# Ranking minibinder variants against Prohormone-4

The target is Prohormone-4 from Myrmicinae, possibly a single domain of it: ACHPYEPFKCPGDGICISIQYLCDGAPDCQDGYDEDSRLCTAAKRPPVEETASFLQSLLASHGPNYLEKLFGTKARDTLKPLGGVEKVAIALSESQTIEDFGAALHLMRSDLEHLRSVFMAVENGDLGMLKSIGIKDSELGDVKFFLEKLVKTGFLD

The starting minibinder: HPPPSPRERALNKFFDRVYYIATQKGVSEATLYMLIRYYLYMRYLLREVEAGGEDAEEARRLLKSMLRIMAPIARRIAPGDPEVEEFLRRQ

Structure prediction before any mutation:
């Protein structure tokens, strides 16, 4: 069993470390789990609960069609049998790339290309594009900020 | 590597404490992973706050939101734990 000050047990070798050494830029587990790219990329993204709260806030502000404006015309139909906002939040939190996200939610290629163009507009600072798809002026900053977190972690790679 | 700030050290100790108690209680692997994800994200946000750049205000708001999420989780895992309560009181 690990010491209380070093409670994280590395899965591969059983070495105990403080949680502070996870994703710190230097491998402390012999198998490198503490610097695993999937773990450390996900660590910079909002967790599922925050993502779901953000999406619910946007839905409340923009009405029931907001998912269609961000994810394309088919997203509403695709998401309805998958449990709605929660399924989208899980997919956004767990997918490494937009292609992985589209696969997880079974999105049509046209919806993926629409979503890619939205993310590219955010990356380029093109708020006019966000306005043209119907995002309210009062929400432009919040949408831009949320989508930038995904871009910063390689979602468009 | 620069040393962590006093607030980051407090966050580190808080999560080491909660994680330790969680392992002693035999909580699910999913719960342990959730604690890791929350720690890493909150540490990232705290560093953004302390850097004081253009994202600092938003990071501060998000960190506060994450503390509201973490407080009941930590209290369920470690009910009445003095170190947990002291950290939460100071936030």
């Amino acid at each position: 069993a690990c010491h209380p000050y070093e409670p994280f047990k590395c899965p591969g070798d059983g070495i105990c470390i403080s949680i502070q050494y996870l994703c710190d830029g230097a491998p402390d587990c012999q198998d490198g789990y503490d610097e695993d790219s999937r773990l450390c990329t996900a660590a910079k993204r909002p967790p599922v609960e925050e993502t779901a709260s953000f999406l619910q806030s946007l839905l409340a502000s923009h009405g029931p069609n907001y998912l269609e404006k961000l994810f394309g015309t088919k997203a509403r139909d695709t998401l309805k049998p998958l449990g709605g906002v929660e399924k989208v939040a899980i997919a956004l939190s767990e997918s490494q790339t937009i292609e992985d996200f589209g696969a997880a939610l079974h999105l049509m290629r046209s919806d993926l290309e629409h979503l890619r163009s939205v993310f590219m507009a955010v990356e380029n600072g093109d708020l006019g594009m966000l306005k043209s798809i119907g995002i309210k002026d009062s929400e432009l900053g919040d949408v831009k900020f949320f989508l930038e977190k995904l871009v910063k972690t390689g979602f468009l790679d | 590597h620069p040393p962590p700030s006093p607030r980051e050290r407090a966050l580190n100790k808080f999560f080491d404490r909660v994680y330790y108690i969680a392992t002693q209680k035999g909580v699910s692997e999913a719960t342990l992973y959730m604690l890791i994800r929350y720690y890493l994200y909150m540490r990232y946000l705290l560093r953004e706050v302390e850097a004081g750049g253009e994202d600092a205000e938003e990071a501060r708001r998000l960190l506060k939101s994450m503390l509201r999420i973490m407080a009941p989780i930590a209290r369920r895992i470690a009910p009445g734990d003095p170190e947990v309560e002291e950290f939460l009181r100071r936030q």

All structures and outcomes here are computed, and none has been confirmed by experiment.

## 1. Positions 16, 41, 43 and 61

In the binder, Asp16 hydrogen-bonds to target Ser18 and Ile19, Tyr41 lies along target Lys44 to Pro47, Arg43 bonds to the target's backbone, and Arg61 grazes target Asp142. Does changing Asp16 to Glu, Tyr41 to Gln, Arg43 to Glu and Arg61 to Val hurt binding?

No, the prediction is essentially neutral, and the starting design remains the current lead. Glu16 keeps the Ser18 bond, while positions 43 and 61 disengage. A bond from Gln41 to target Ala42 may help compensate.

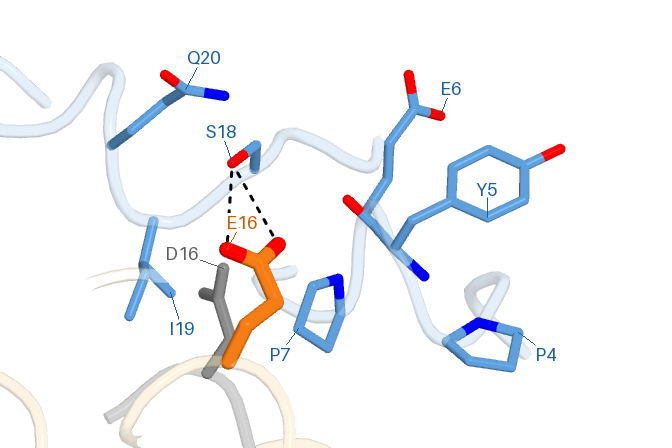
Asp16 to Glu near target Ser18 and Ile19, with the old side chain gray, the new one orange and target residues blue. Each close-up shows one of several predicted models, with close polar atoms joined by dashes; the text counts only contacts that most of the models share.

## 2. Positions 16, 38 and 55

Binder Tyr38 bonds to target Glu49, and Asp55 pairs with target Lys152. Is the combination of Asp16 to Asn, Tyr38 to Lys and Asp55 to Gly favorable, unfavorable or neutral?

Neutral, as modelled, so it is not kept. Asn16 preserves both hydrogen bonds, and Lys38 forms a salt bridge with target Glu49, perhaps offsetting the one lost at position 55.

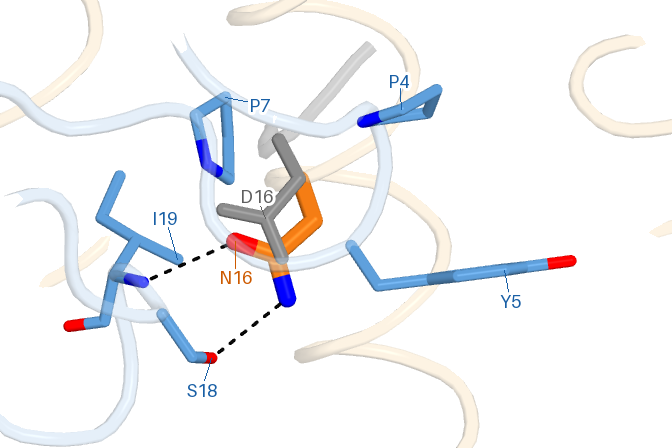
Asp16 to Asn beside target Pro7, Ser18 and Ile19.

## 3. Positions 19, 40 and 58

Binder Tyr19 covers target Pro7, Phe8 and Ile19, Leu40 nestles by target Leu22 and Leu39, and Glu58 meets target Phe145. Which way do Tyr19 to Glu, Leu40 to Phe and Glu58 to Lys push binding?

Downward, in the prediction. Lys58 adds contacts, but Glu19 retains only Pro7 and Phe40 loses Leu39. A carboxylate is probably a poor substitute for a ring on this nonpolar patch.

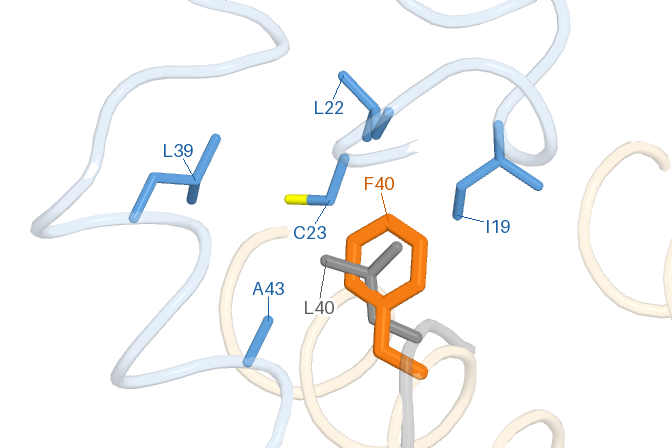
Leu40 to Phe among target Leu22, Cys23, Leu39 and Ala43.

## 4. Positions 36 and 66

Binder Ile36 rests against target Phe8 and Leu22, and Met66 against target Pro47. How would you expect Ile36 to Asn and Met66 to Ile to shift affinity?

Predicted affinity drops sharply, and the binder cannot be placed reliably. A polar amide facing greasy residues is a plausible cause, though either replacement could be responsible.

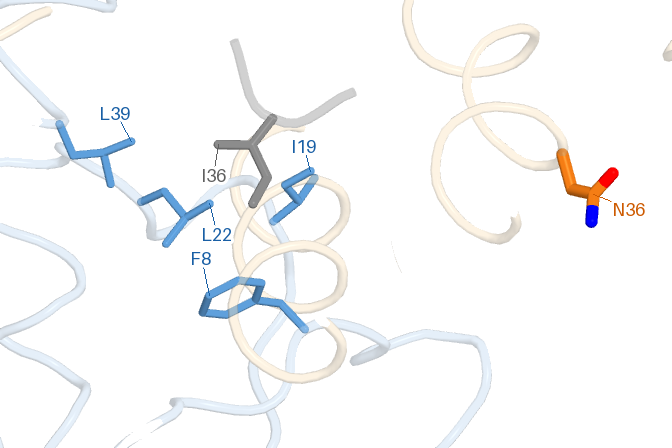
Ile36 to Asn, laid onto the earlier pose near target Phe8 and Leu22.

## 5. Positions 41, 55 and 62

Binder Tyr41 bonds to target Lys149, while Asp55 and Leu62 touch target Phe145. Does a variant with Tyr41 to Phe, Asp55 to Asn and Leu62 to Phe outperform the current lead?

Yes, it is predicted to, and all three replacements carry forward. Phe41 still lines target Lys44 to Pro47, Phe62 reaches target Phe145 and Phe146, and binder Glu48 now pairs with Lys149. The added aromatic packing may outweigh the fading contacts at position 55.

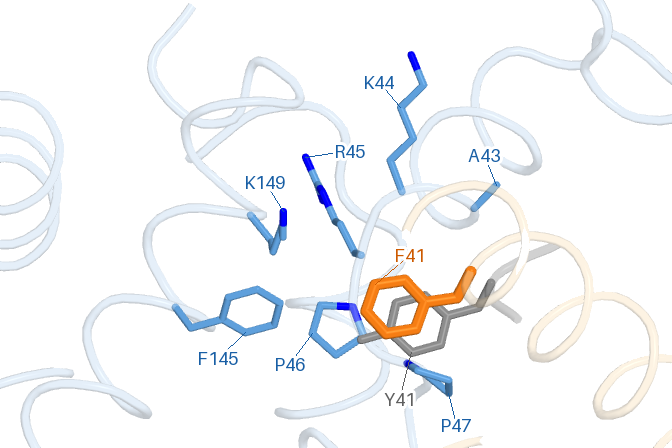
Tyr41 to Phe beside target Lys44 to Pro47 and Lys149.

## 6. Positions 1, 37, 59 and 61

Binder Arg37 bonds to target Ser93, Arg61 pairs with target Asp142, and His1 and Ala59 only skim the target. Are His1 to Leu, Arg37 to Pro, Ala59 to Leu and Arg61 to Tyr bad news?

Yes, very bad news for modelled binding, with no dependable complex. Proline lacks the backbone hydrogen a helix needs, so it may distort the binder's second helix.

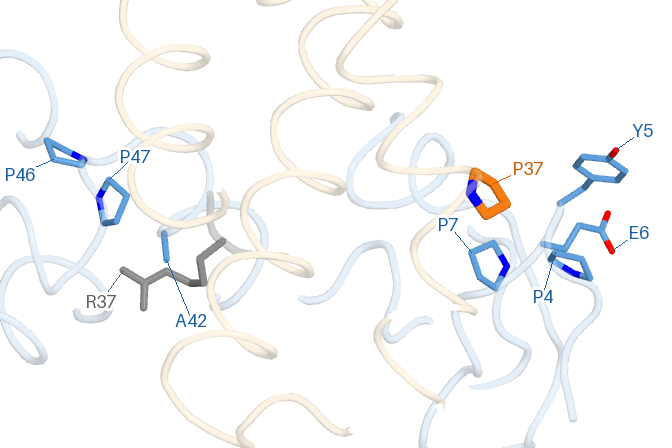
Arg37 to Pro, overlaid on the earlier pose near target Ala42, Pro46 and Pro47.

## 7. Positions 28, 39, 41 and 78

Binder Tyr39 touches target Ile19 and Gln20, Phe41 lines target Lys44 to Pro47, and loop residues Ser28 and Ala78 make no lasting contact. Do Ser28 to Asn, Tyr39 to Phe, Phe41 to Tyr and Ala78 to Gly hurt?

Yes, predicted binding suffers greatly, and the placement becomes uncertain. The contacts do not explain why, especially as the starting design accommodates Tyr41.

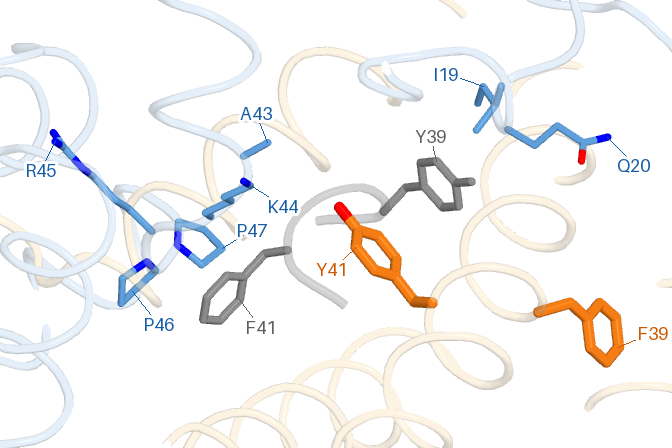
Phe41 to Tyr and Tyr39 to Phe, superimposed on the earlier pose near target Ile19, Gln20 and Pro47.

## 8. Positions 1 and 15

Binder His1 brushes target Asp24, and Phe15 brushes target Ile19. Would you class His1 to Met with Phe15 to Leu as enhancing, reducing or preserving affinity?

Strongly reducing, by prediction, with no trustworthy arrangement. Such faint contacts hardly account for this, although Phe15 might support the binder's own fold.

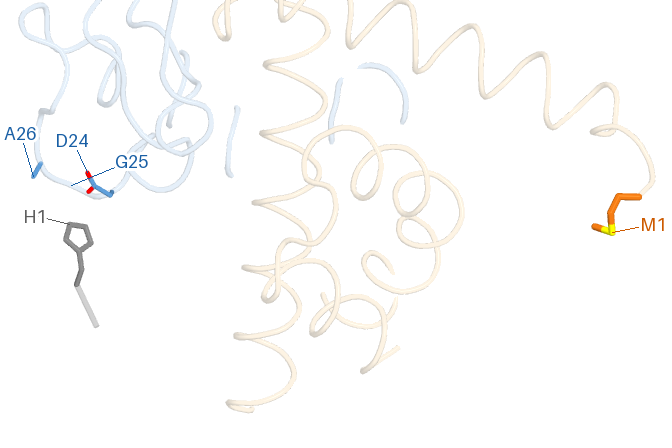
His1 to Met, laid onto the earlier pose beside target Asp24.

## 9. Positions 37 and 38

Binder Arg37 and Tyr38 both touch target Pro47, and reach target Ser93 and Glu49 respectively. Where do Arg37 to Asn and Tyr38 to Asn send binding?

Steeply downward in the calculation, which yields no convincing complex. Two short amides probably cannot span the gap that the longer side chains fill.

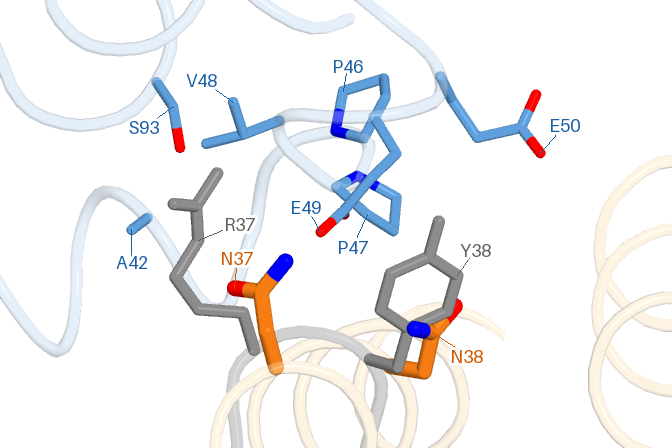
Arg37 to Asn and Tyr38 to Asn with target Pro47, Glu49 and Ser93.

## 10. Positions 43 and 58

Binder Arg43 bonds to the backbone of target Gln20, Leu22 and Cys23, while Glu58 sits by target Asp142 and Phe145. In which direction do Arg43 to Ala and Glu58 to Phe move affinity?

Upward, as predicted, making this the current lead. Ala43 gives up the bonds, but Phe58 lies against target Gly141, Asp142 and Phe145. Replacing a negative charge near Asp142 with a ring may more than repay that loss.

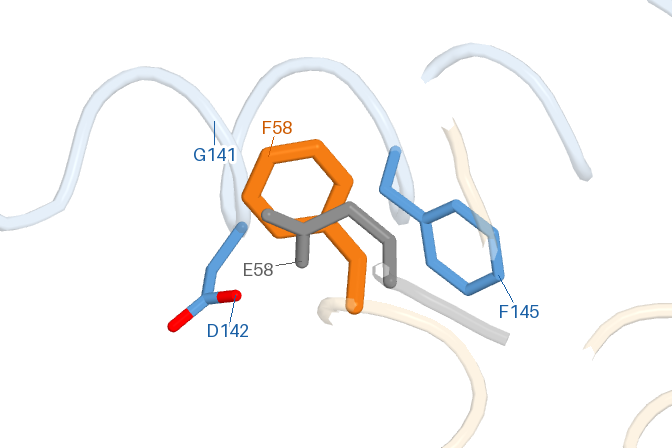
Glu58 to Phe against target Gly141, Asp142 and Phe145.

## 11. Positions 12 and 41

Binder Asn12 bonds to target Gln20, and Phe41 spans target Lys44 to Pro47. Is it fair to say that Asn12 to Val with Phe41 to Val beats the current lead?

No, its computed binding is far weaker. Val12 cannot make the hydrogen bond, and Val41 misses target Pro46 and Pro47. Proline rings stack well against aromatic faces, which valine presumably cannot imitate.

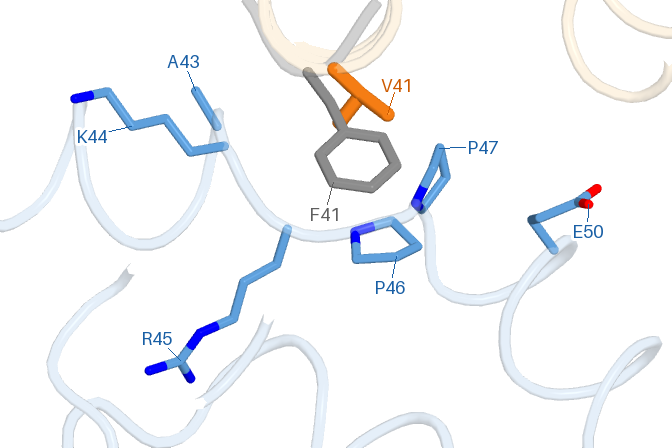
Phe41 to Val alongside target Lys44 to Pro47.

## 12. Positions 16, 62 and 65

Binder Asp16 bonds to target Ser18 and Ile19, Phe62 now sits among target Phe54, Phe145 and Phe146, and Ser65 bonds to target Glu50. Do Asp16 to His, Phe62 to Leu and Ser65 to Thr spell trouble?

Yes, serious trouble for predicted binding. His16 keeps its hydrogen bonds, but Leu62 loses Phe54 and Phe146, and Thr65 loses the Glu50 bond. Thinner packing along the binder's third helix is a likely cause.

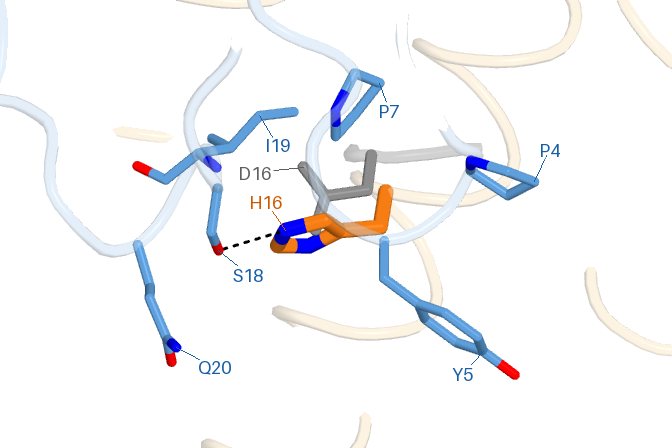
Asp16 to His near target Tyr5, Pro7, Ser18 and Ile19.

## 13. Positions 12, 20, 58 and 62

Binder Asn12 bonds to target Gln20, Tyr20 covers target His3, Pro4 and Pro7, and Phe58 and Phe62 share target Phe145. Is there a cost to Asn12 to Leu, Tyr20 to Ile, Phe58 to Trp and Phe62 to Val?

Yes, a large predicted one. Leu12, Ile20 and Trp58 all stay in contact, but the Gln20 bond disappears and Val62 reaches only target Glu50. Leaving the aromatic cluster probably contributes.

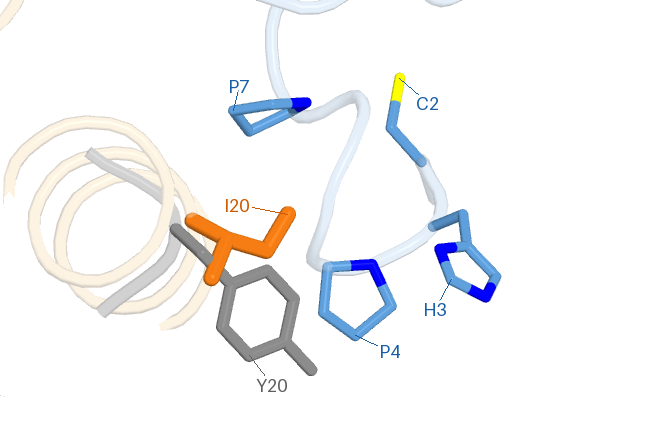
Tyr20 to Ile beside target Cys2, His3, Pro4 and Pro7.

## 14. Positions 1, 41, 55 and 62

Binder His1 touches target Asp24, Phe41 covers the target's proline pair, and Asn55 and Phe62 meet target Phe145. How would you categorize His1 to Lys, Phe41 to Leu, Asn55 to Leu and Phe62 to Arg?

They greatly reduce expected affinity. Lys1 and Leu55 make only glancing contact, Leu41 holds just target Pro47, and Arg62 pairs with target Glu50. That salt bridge apparently cannot make up for the lost packing.

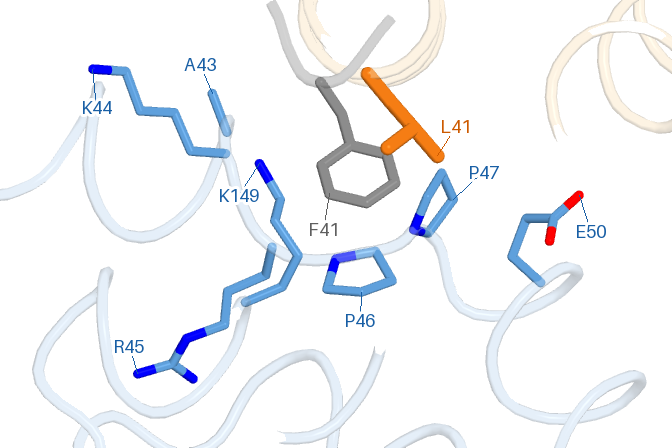
Phe41 to Leu near target Lys44 to Pro47.

## 15. Positions 43, 55, 58 and 69

Binder Ala43 has no stable partner, Asn55 and Phe58 touch target Phe145, and Ile69 rests on target Glu49 and Glu50. Which way does binding go with Ala43 to Arg, Asn55 to Asp, Phe58 to Glu and Ile69 to Asn?

Upward, by prediction, and this variant becomes the current lead. Arg43 regains its backbone bonds, and Asn69 and Tyr38 both bond to target Glu50. An amide plausibly suits that acidic surface better than isoleucine, though no replacement is tested alone.

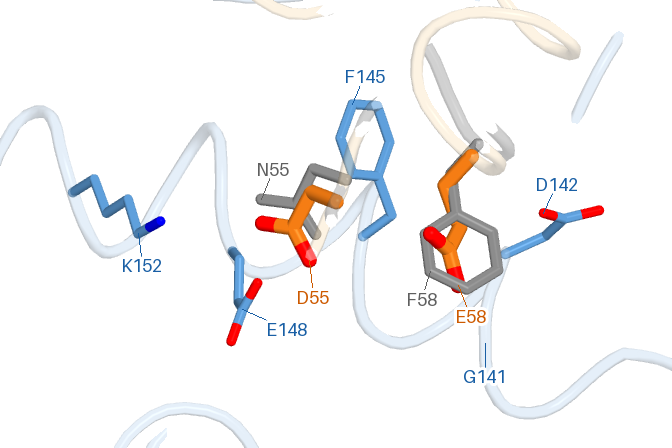
Phe58 to Glu and Asn55 to Asp near target Asp142, Phe145 and Glu148.

## 16. Positions 37, 38, 40 and 41

Binder Arg37 now bonds to the backbone of target Ala42, Arg45 and Pro46. Tyr38 and Phe41 touch target Pro47, and Leu40 touches target Leu22. What happens to affinity with Arg37 to Ile, Tyr38 to Arg, Leu40 to Phe and Phe41 to Met?

It is predicted to fall a long way. Phe40 keeps its neighbors and Arg38 pairs with target Glu49 and Glu50, but Ile37 forfeits the backbone bonds and Met41 loses Pro47. Those losses seem to dominate.

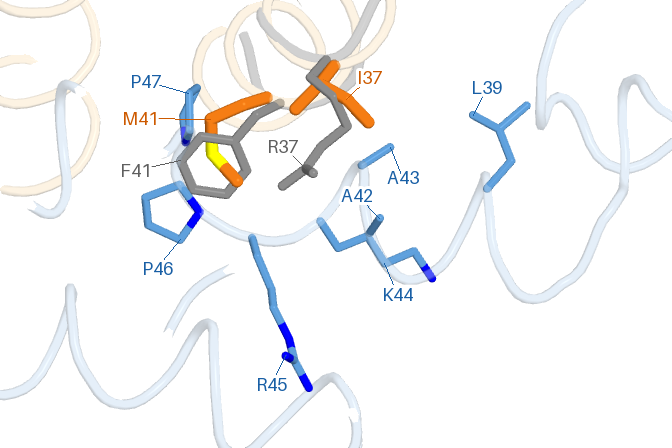
Phe41 to Met and Arg37 to Ile along target Ala42 to Pro47.

## 17. Positions 37, 38 and 44

Binder Arg37 holds the target's backbone, Tyr38 bonds to target Glu50, and Tyr44 touches target Lys44 and Lys149. Do Arg37 to Leu, Tyr38 to Asn and Tyr44 to Phe improve on the current lead?

No, the variant underperforms in modelled binding. Phe44 keeps both lysines and Asn38 bonds to target Glu49, but Leu37 scarcely reaches the target. The missing arginine bonds are again a reasonable suspect.

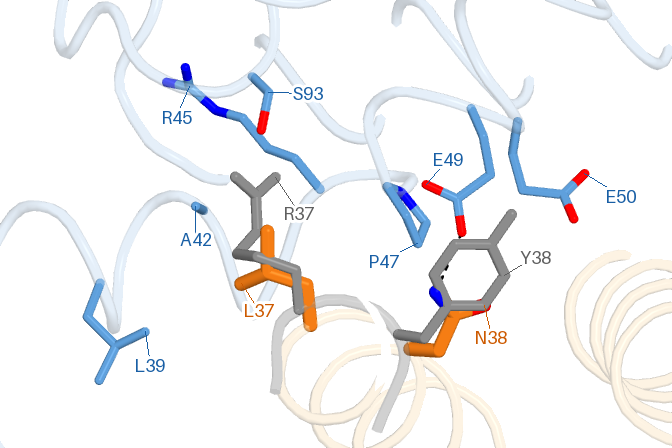
Arg37 to Leu and Tyr38 to Asn near target Ala42, Pro47 and Glu49.

## 18. Positions 40, 45 and 55

Binder Leu40 sits among target Leu22, Cys23, Leu39 and Ala43, while Leu45 and Asp55 touch target Phe145. Should we worry about Leu40 to Phe, Leu45 to Phe and Asp55 to Pro?

Yes, predicted binding weakens. Phe45 and Pro55 retain Phe145, but Phe40 trades target Leu39 for Lys44, and binder Arg37 loses its bonds to target Arg45 and Pro46. The extra bulk may nudge the second helix out of place.

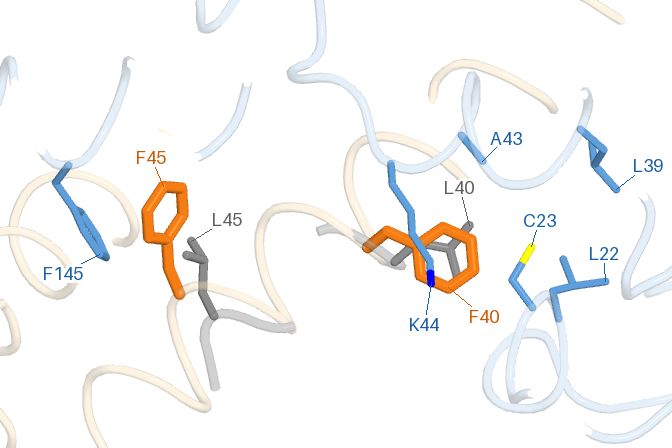
Leu40 to Phe and Leu45 to Phe with target Leu22, Leu39, Lys44 and Phe145.

## What this target wants

The best design overall comes from trial 15: HPPPSPRERALNKFFDRVYYIATQKGVSEATLYMLIRYYLFMRYLLREVEAGGEDAEEARRFLKSMLRNMAPIARRIAPGDPEVEEFLRRQ

It ranks far above the start and has a confidently predicted interface. Its net replacements are Tyr41 to Phe, Leu62 to Phe and Ile69 to Asn.

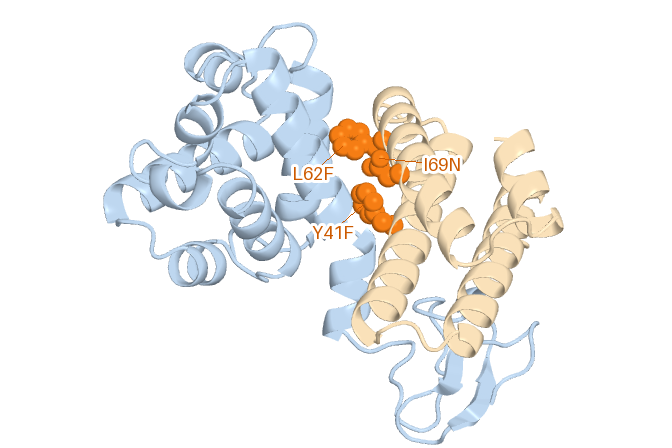
The final complex, with the target pale blue, the binder pale orange and side chains that differ from the start as orange spheres.

Because every trial combines replacements, preferences at single positions are inferences. The predictions favor phenylalanine at binder position 41, against target Pro46 and Pro47, and at 62, among target Phe54, Phe145 and Phe146. They also favor keeping binder Tyr19, Ile36 and Leu40 on the nonpolar surface around target Phe8 and Leu22.

Around this packing, the predictions favor hydrogen bonds: binder Arg37 to the target's backbone, and Tyr38, Ser65 and Asn69 to target Glu50. Binder position 16 appears to accept Asp, Asn or Glu opposite target Ser18, while 43, 55 and 58 allow more variety.

What to avoid, on these predictions, is replacing binder Arg37, Phe41 or Phe62, enlarging Leu40 to Phe, or putting short polar side chains at 19 or 36. Every variant that does so ranks below the design it comes from.